A tyrosine on a β-strand, right after a loop proline, marks the site on this target, a DUF1828 domain-containing protein from Streptomyces. A helical minibinder of 91 residues lies against it and across neighbouring strands and loops rich in charged side chains. All structures and outcomes here come from computed models judged at the interface, and none is measured.

The target sequence is: MPQQAGPASEGRASDADWEAPYYRVRAAGFQVLFLVEPDEAIEEVCNVDAEVHLADGSRWSSTIFTLAEVDRLMRSWEASGEAVSGQCFFCADGLIVRNPGIGSMVRVIAALVASGELDGVFRRIADPE

The starting binder is: MKIIREIAKAARNGKSKEFIDLLAEFLDESAKEVDPDLARMFVNHLEKAKARLSDEQRKKVISLLERGIEKSEEEFKKYLKKAYRRYVEKR

Predicted structure:
């Protein structure tokens, strides 16, 4: 198997790297910064703050949850009394996705960017004066 | 930096009481060398959190921001003023 170098060509220009405190993922036409916990396995992330930087320089934020994580939070709120004792979930600029992991989240974001729907889902970040 | 991460975590987990306690702790110490990207993320969370807070909690955050604005260096003060304007808005 002399050729097993093939994976090396995959995504190097669009690869992710750590720029503490962020996990940055570069994609075609945008980048996403994720505020990941230091020891969190990126393929298991299910509750994370994200910031999308588009090619035109605009910046957009969301808090991304998996459906399973939403259920977990609502159950924990039943015990604590938060959010009407877990009877509802609401989060400004929240995005609920089906699958955990940064890779899966980036694929969702890429689809939203390509469809022009990002601005209906993420909140525009305005600079201070 | 660790406390800004904890504040964000409390906010996205809907723990409003913990969020306010951590915010008070952070703003009582001058935020002199806050990384601009963290400052932006932090203030974005403050703005988003408004919707989950009661009127009583919003008043507490406003008070904390006023004190933080007085203590902070000019760059971070701009971010705190942005959050302050969001909190005093009628919505």
């Amino acid at each position: 198997m002399p050729q097993q170098a093939g994976p090396a060509s995959e995504g190097r220009a669009s690869d992710a790297d750590w720029e503490a405190p962020y996990y940055r993922v570069r994609a075609a036409g945008f980048q996403v910064l994720f505020l990941v916990e230091p020891d969190e396995a990126i393929e298991e992330v299910c509750n994370v703050d994200a910031e999308v930087h588009l090619a035109d320089g605009s910046r957009w934020s969301s808090t991304i949850f998996t459906l399973a994580e939403v259920d977990r939070l609502m159950r924990s709120w039943e015990a604590s009394g938060e959010a009407v004792s877990g009877q509802c979930f609401f989060c400004a600029d929240g995005l609920i996705v089906r699958n955990p992991g940064i890779g899966s989240m980036v694929r969702v974001i890429a689809a939203l960017v390509a469809s022009g729907e990002l601005d209906g889902v993420f909140r525009r970040i305005a600079d201070p004066e | 930096m660790k406390i800004i991460r904890e504040i964000a975590k409390a906010a996205r987990n809907g723990k409003s009481k913990e969020f306010i306690d951590l915010l008070a702790e952070f703003l009582d110490e001058s935020a002199k060398e806050v990384d601009p990207d963290l400052a932006r993320m932090f203030v974005n969370h403050l703005e988003k959190a408004k919707a989950r807070l009661s009127d009583e909690q919003r008043k507490k955050v406003i008070s904390l921001l006023e004190r933080g604005i007085e203590k902070s260096e000019e760059e971070f003060k701009k971010y705190l003023k942005k959050a302050y304007r969001r909190y005093v808005e009628k919505r």

Every swap is in the binder, and each step is compared with the best design so far.

The first step makes Asn13→Tyr, Asp37→Glu and Arg85→Asn, and it underperforms in silico. Asn13 hydrogen-bonds to the target's Asn47 and rests on Leu73, whereas tyrosine only grazes them. Binder position 37 trades the target's Tyr22 for a salt bridge with Arg59, and position 85 has little contact either way. Either lost fit could be responsible, and the swaps are dropped.

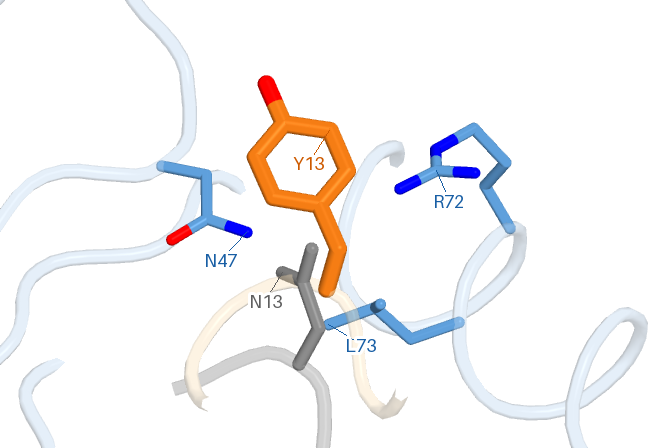
Asn13→Tyr near the target's Asn47, Arg72 and Leu73, with the old side chain gray, the new one orange and target residues blue. These views use one predicted model apiece and draw its polar contacts as dashes; only those that persist from model to model count as bonds in the text.

Arg40→Gln comes next and is predicted to be harmless, with no real gain. Glutamine stays against the target's Ile125 but gives up a salt bridge to Glu51. It also removes a positive charge from beside the target's Arg59, so lost attraction and relieved repulsion may cancel. The starting design stays.

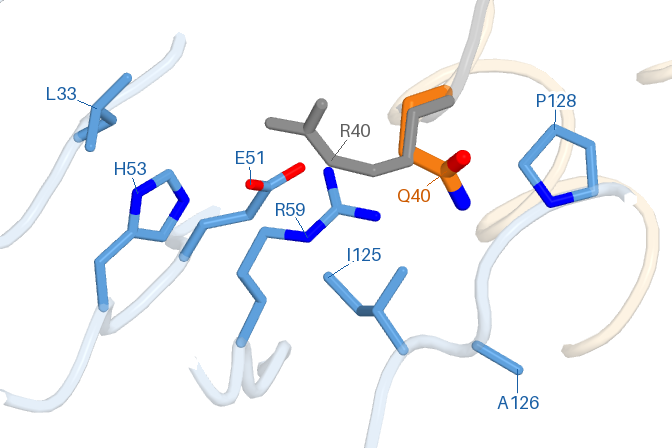
Arg40→Gln among the target's Leu33, Glu51, His53, Arg59, Ile125, Ala126 and Pro128.

With Ser16→Thr and Asp37→Thr, the modelled interface improves. Thr16 hydrogen-bonds to the target's Glu82, which serine hardly reaches. Thr37 still leans on the target's Tyr22, though without the earlier backbone hydrogen bond, and a small uncharged side chain may suit that ring better than a carboxylate. The credit cannot be divided, and both swaps carry forward.

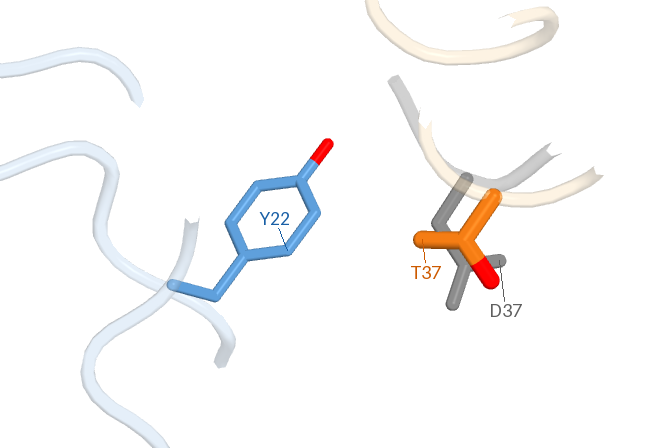
Asp37→Thr beside the target's Tyr22.

Arg12→Gln with Arg85→Tyr is predicted to destabilize the complex severely. The model finds no reliable placement for the binder. Arg12 lies along the target's Asn47, Val48 and Thr63 and pairs with Asp49, while Arg85 has no lasting contact, so the shorter, neutral Gln12 is the likelier cause. Neither swap is kept.

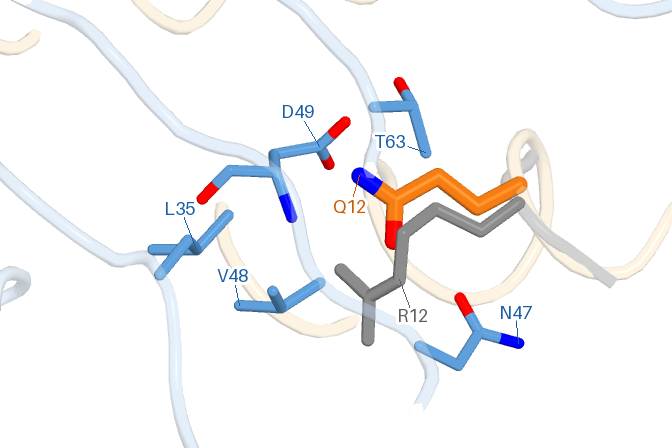
Arg12→Gln, laid onto the earlier pose, with the target's Leu35, Asn47, Val48, Asp49 and Thr63.

Arg5→Leu, made alone, scores above the best design so far and is kept. Leucine keeps the arginine's packing against the target's Pro21 and Leu35 and lets go of Pro38. It plausibly covers this nonpolar patch without the cost of partly burying a charge. The binder's Asp35 also gains a hydrogen bond to the target's Tyr22.

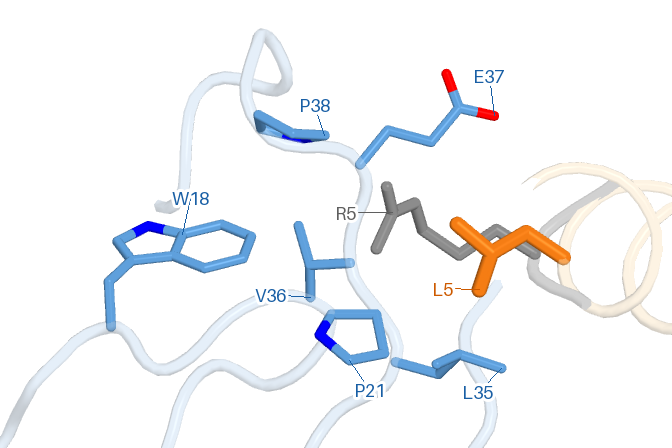
Arg5→Leu with the target's Trp18, Pro21, Leu35, Val36, Glu37 and Pro38.

The next step combines Lys9→Ile, Arg12→Leu and Glu47→Tyr, and it underperforms badly. No dependable pose emerges. The swaps remove two salt-bridging residues, the binder's Arg12, paired with the target's Asp49, and the binder's Glu47, paired with the target's Arg123. Lys9 has only a marginal contact, so the lost charge pairs are the likelier explanation. All three are discarded.

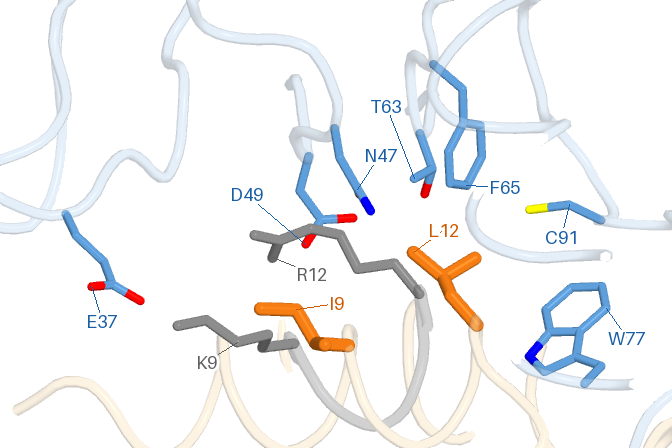
Arg12→Leu and Lys9→Ile, laid onto the earlier pose, with the target's Glu37, Asn47, Asp49, Thr63, Phe65, Trp77 and Cys91.

Under Ala8→Lys, Arg52→Asn and Tyr79→Arg, the modelled interface deteriorates sharply. The binder shifts, and Arg79 pairs with the target's Asp49, far from the tyrosine's partners Asp127 and Pro128. Asn52 loses the arginine's hold on the target's Phe90, and Lys8 finds no partner. The new salt bridge apparently cannot repay these losses, and the set is dropped.

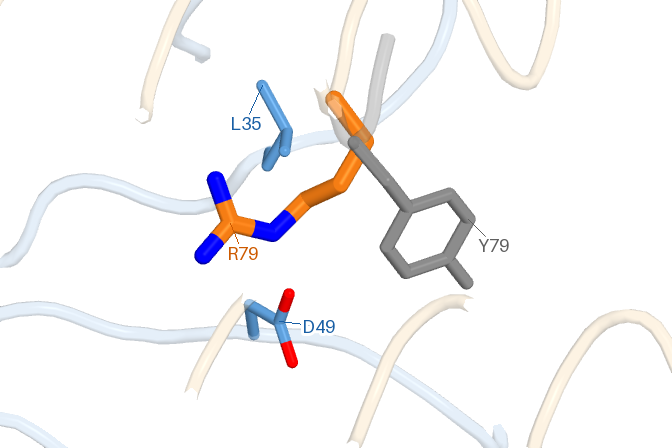
Tyr79→Arg near the target's Leu35 and Asp49, with the old binder laid onto the new pose.

Thr37→Ile with Glu47→His scores far below the best design so far. Isoleucine still meets the target's Tyr22 but no longer Leu33, and histidine loses the salt bridge to the target's Arg123. The broken charge pair may be the cost, though the lost threonine hydroxyl could matter too. Neither swap stays.

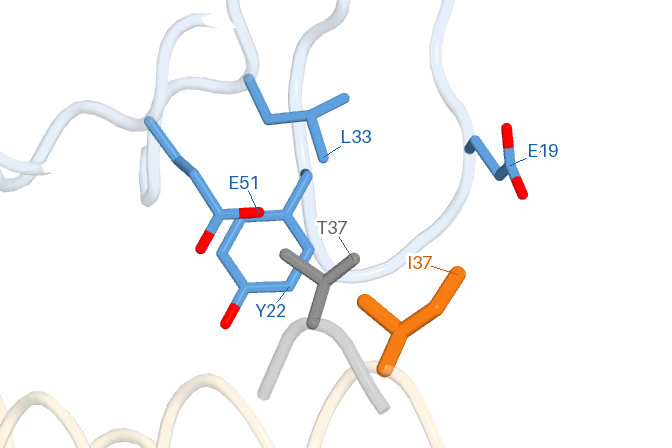
Thr37→Ile with the target's Glu19, Tyr22, Leu33 and Glu51.

Lys17→Arg, Arg40→Ser and Tyr79→Phe together are predicted to be harmful. Arg17 gains a hydrogen bond to the backbone of the target's Ser80. Ser40 bonds to the target's Arg59 but gives up salt bridges to Glu51 and Asp127 and packing on Ile125 and Ala126. Phe79 keeps the target's Pro128 but has no hydroxyl for Asp127. A looser hold on this end of the target may explain the result, and the swaps are dropped.

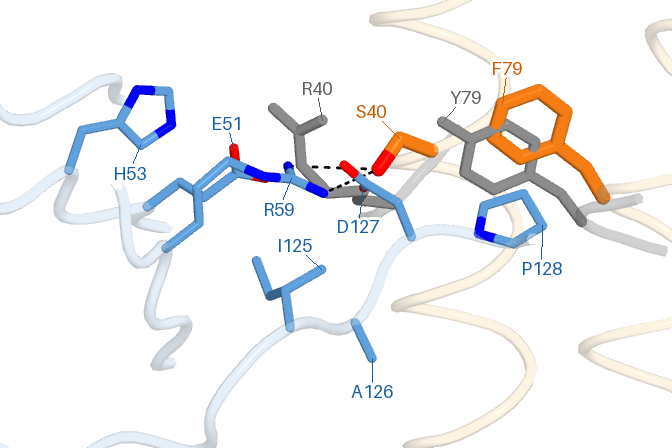
Arg40→Ser and Tyr79→Phe with the target's Glu51, His53, Arg59, Ile125, Ala126, Asp127 and Pro128.

Lys9→Phe, Gly14→Pro and Arg40→Lys are predicted to destabilize the complex greatly. Without a trustworthy pose, contacts cannot explain why. Lysine preserves the charge at position 40, where even glutamine is tolerated earlier. Suspicion therefore falls more on the bulky Phe9, or on proline restricting the binder loop beside the target's Trp77 and Glu82. None is kept.

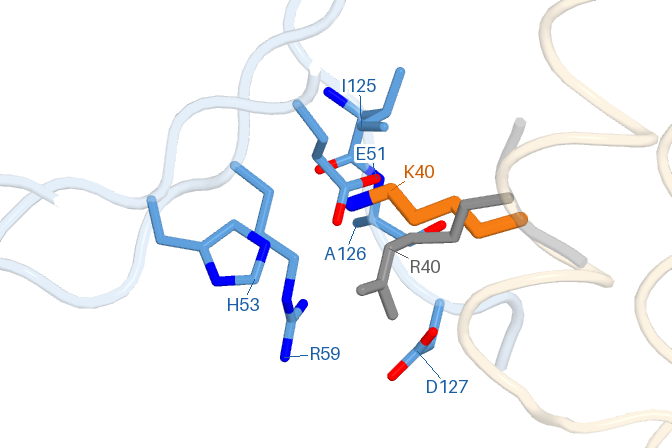
Arg40→Lys, laid onto the earlier pose, with the target's Glu51, His53, Arg59, Ile125, Ala126 and Asp127.

Asn44→Thr, on its own, underperforms by a wide margin. The asparagine hydrogen-bonds to the target's Ser61, Asp93 and Arg123, and threonine makes none of these bonds. An amide can donate and accept at once, while the shorter, branched threonine probably cannot span these partners. Asn44 stays.

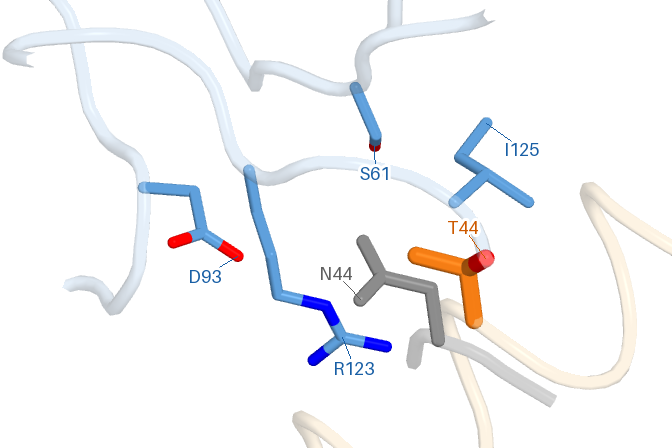
Asn44→Thr with the target's Ser61, Asp93, Arg123 and Ile125.

The step with Glu29→Gln, Asp35→Glu and Ala49→Met outperforms the best design so far, and all three carry forward. Only binder position 35 touches the target, and glutamate keeps the hydrogen bond to Tyr22 while losing the packing against it. The binder's Arg12 trades packing on the target's Phe65 for packing on Asp49. These small changes do not clearly account for the gain.

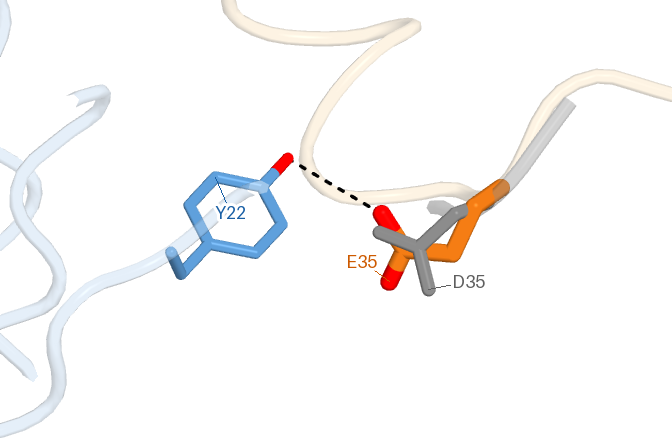
Asp35→Glu beside the target's Tyr22.

Gly14→Asn with Asn44→Gln is predicted to be harmful. Asn14 settles against the target's Trp77 and Glu82, but the binder's Thr16 loses its hold on Glu82. Gln44 reaches the target's Arg123 and Ile125 instead of Ser61 and Asp93, suggesting that the amide's reach matters. Either displacement could be the cost, and both swaps are dropped.

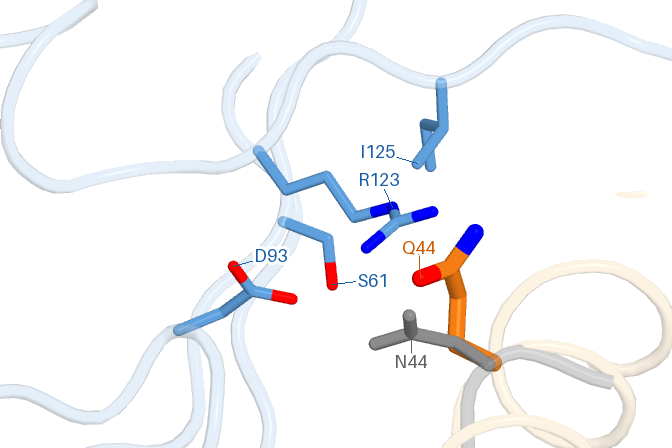
Asn44→Gln with the target's Ser61, Asp93, Arg123 and Ile125.

After the single swap Leu38→Asn, the modelled interface deteriorates steeply. Leucine sits against the target's Pro21 and Tyr22, with a backbone hydrogen bond to the latter. Asparagine only brushes Pro21, and the binder's Glu35 loses Tyr22 too. The two rings seem to need a nonpolar partner, so Leu38 stays.

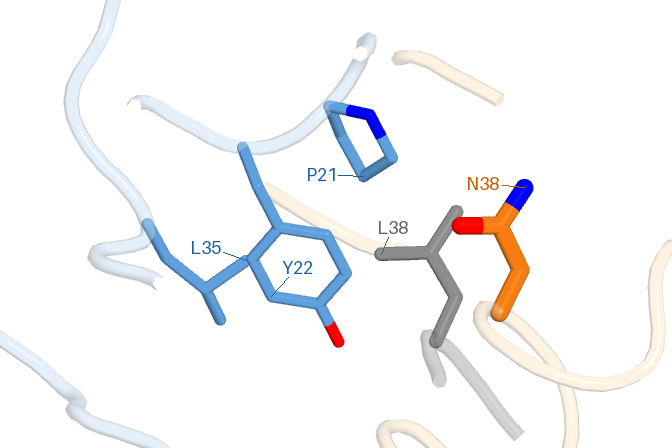
Leu38→Asn with the target's Pro21, Tyr22 and Leu35.

Leu5→Phe, Arg40→Ala and Arg52→His together score far below the best design so far. Phe5 and His52 retain their predecessors' partners, but Ala40 loses both salt bridges and nearly all its packing. The binder's Glu35 and Leu38 also loosen from the target's Tyr22. The emptied space at position 40 or crowding by Phe5 could contribute, and the set is discarded.

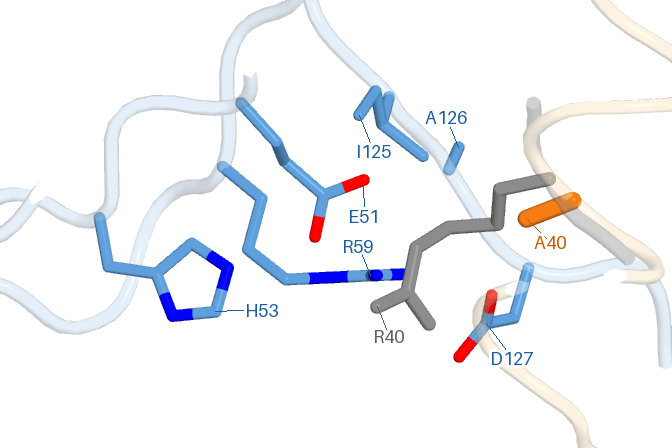
Arg40→Ala with the target's Glu51, His53, Arg59, Ile125, Ala126 and Asp127.

Arg12→Met with Leu38→Gln is predicted to be very harmful. Methionine still lies along the target's Val48, Asp49 and Thr63, but without the salt bridge or the hydrogen bond to Asn47. Gln38 loses the target's Pro21 and Tyr22. Since a polar residue at 38 is costly alone, the methionine's share is uncertain. Neither is kept.

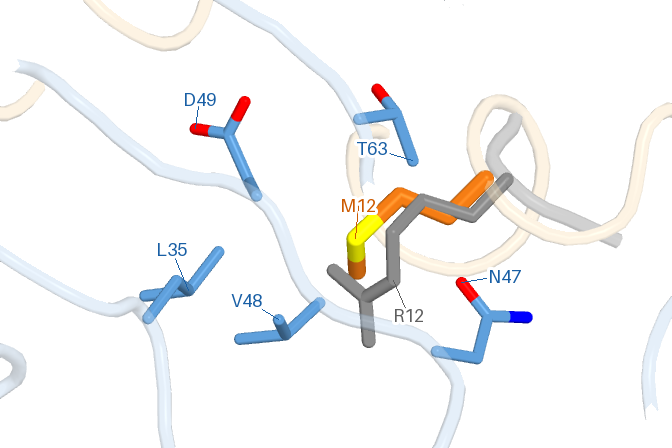
Arg12→Met with the target's Leu35, Asn47, Val48, Asp49 and Thr63.

Thr16→Ser, Glu35→Asp and Thr37→Asp restore three starting residues, and the variant underperforms heavily. Ser16 still hydrogen-bonds to the target's Glu82 but no longer packs against it, consistent with the missing methyl group. Asp35 and Asp37 largely lose the target's Tyr22. The result supports the replaced residues as a group, and they stay.

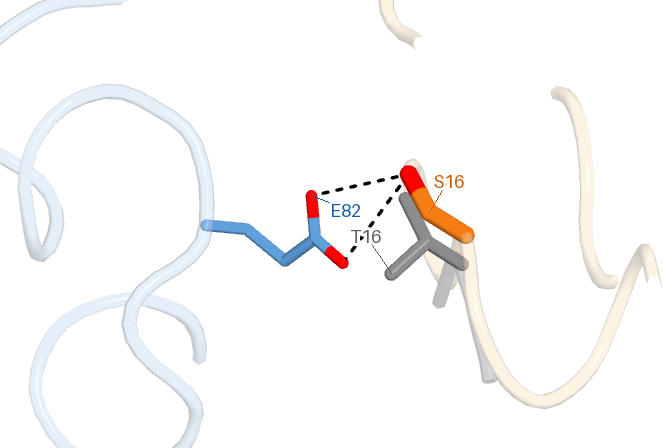
Thr16→Ser beside the target's Glu82.

Arg12→His with Arg52→Trp is predicted to destabilize the complex strongly. His12 keeps the packing and the hydrogen bond to the target's Asn47 but not the salt bridge to Asp49. Trp52 spreads over the target's Trp77, Ala83 and Phe90 while losing the hydrogen bond to the Phe90 backbone. Extra packing apparently does not make up for the polar losses, and both swaps are dropped.

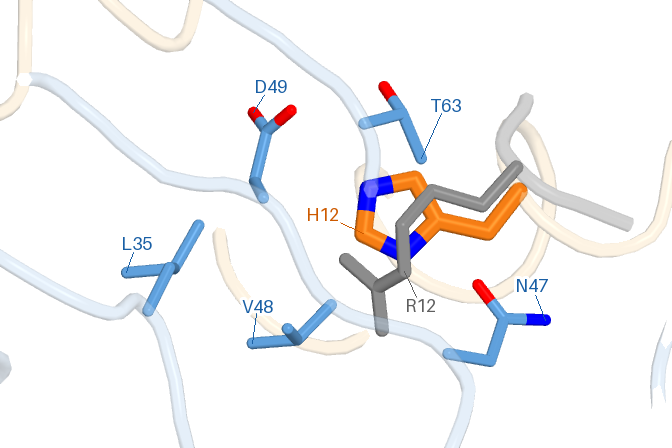
Arg12→His with the target's Leu35, Asn47, Val48, Asp49 and Thr63.

The best design overall carries Arg5→Leu, Ser16→Thr, Glu29→Gln, Asp35→Glu, Asp37→Thr and Ala49→Met. It scores far above the start in silico, with a confidently predicted interface.

Its sequence is: MKIILEIAKAARNGKTKEFIDLLAEFLDQSAKEVEPTLARMFVNHLEKMKARLSDEQRKKVISLLERGIEKSEEEFKKYLKKAYRRYVEKR

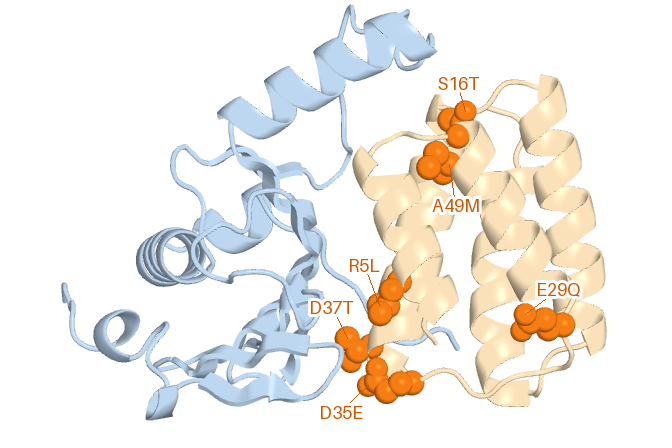
The whole final complex, with the target pale blue, the binder pale orange and side chains that differ from the start as orange spheres.

The predictions favor nonpolar cover for the target's Pro21, Tyr22 and Leu35, supplied by leucines at binder positions 5 and 38, each supported by a single swap. Beside Tyr22 they favor the binder's Glu35 and Thr37, and against the target's Glu82 they favor Thr16, though these appear only in combined steps.

The polar centre appears to need the right reach and charge. The binder's Asn44 spans the target's Ser61 and Asp93, and its Arg12 joins the target's Asn47 and Asp49. Every replacement of Arg12 fares much worse, although always alongside other swaps. More tentatively, the models favor the binder's Asn13 at the target's Asn47, an acid at binder position 47 near Arg123, Arg52 against the target's Phe90, and Tyr79 against its Asp127 and Pro128. Binder position 40 accepts arginine or, in the starting design, glutamine.

The predictions argue against an amide side chain at binder position 38 and threonine at 44. Less firmly, they argue against losing the positive charge at 12, very small side chains at 40, and replacing the loop glycine at 14.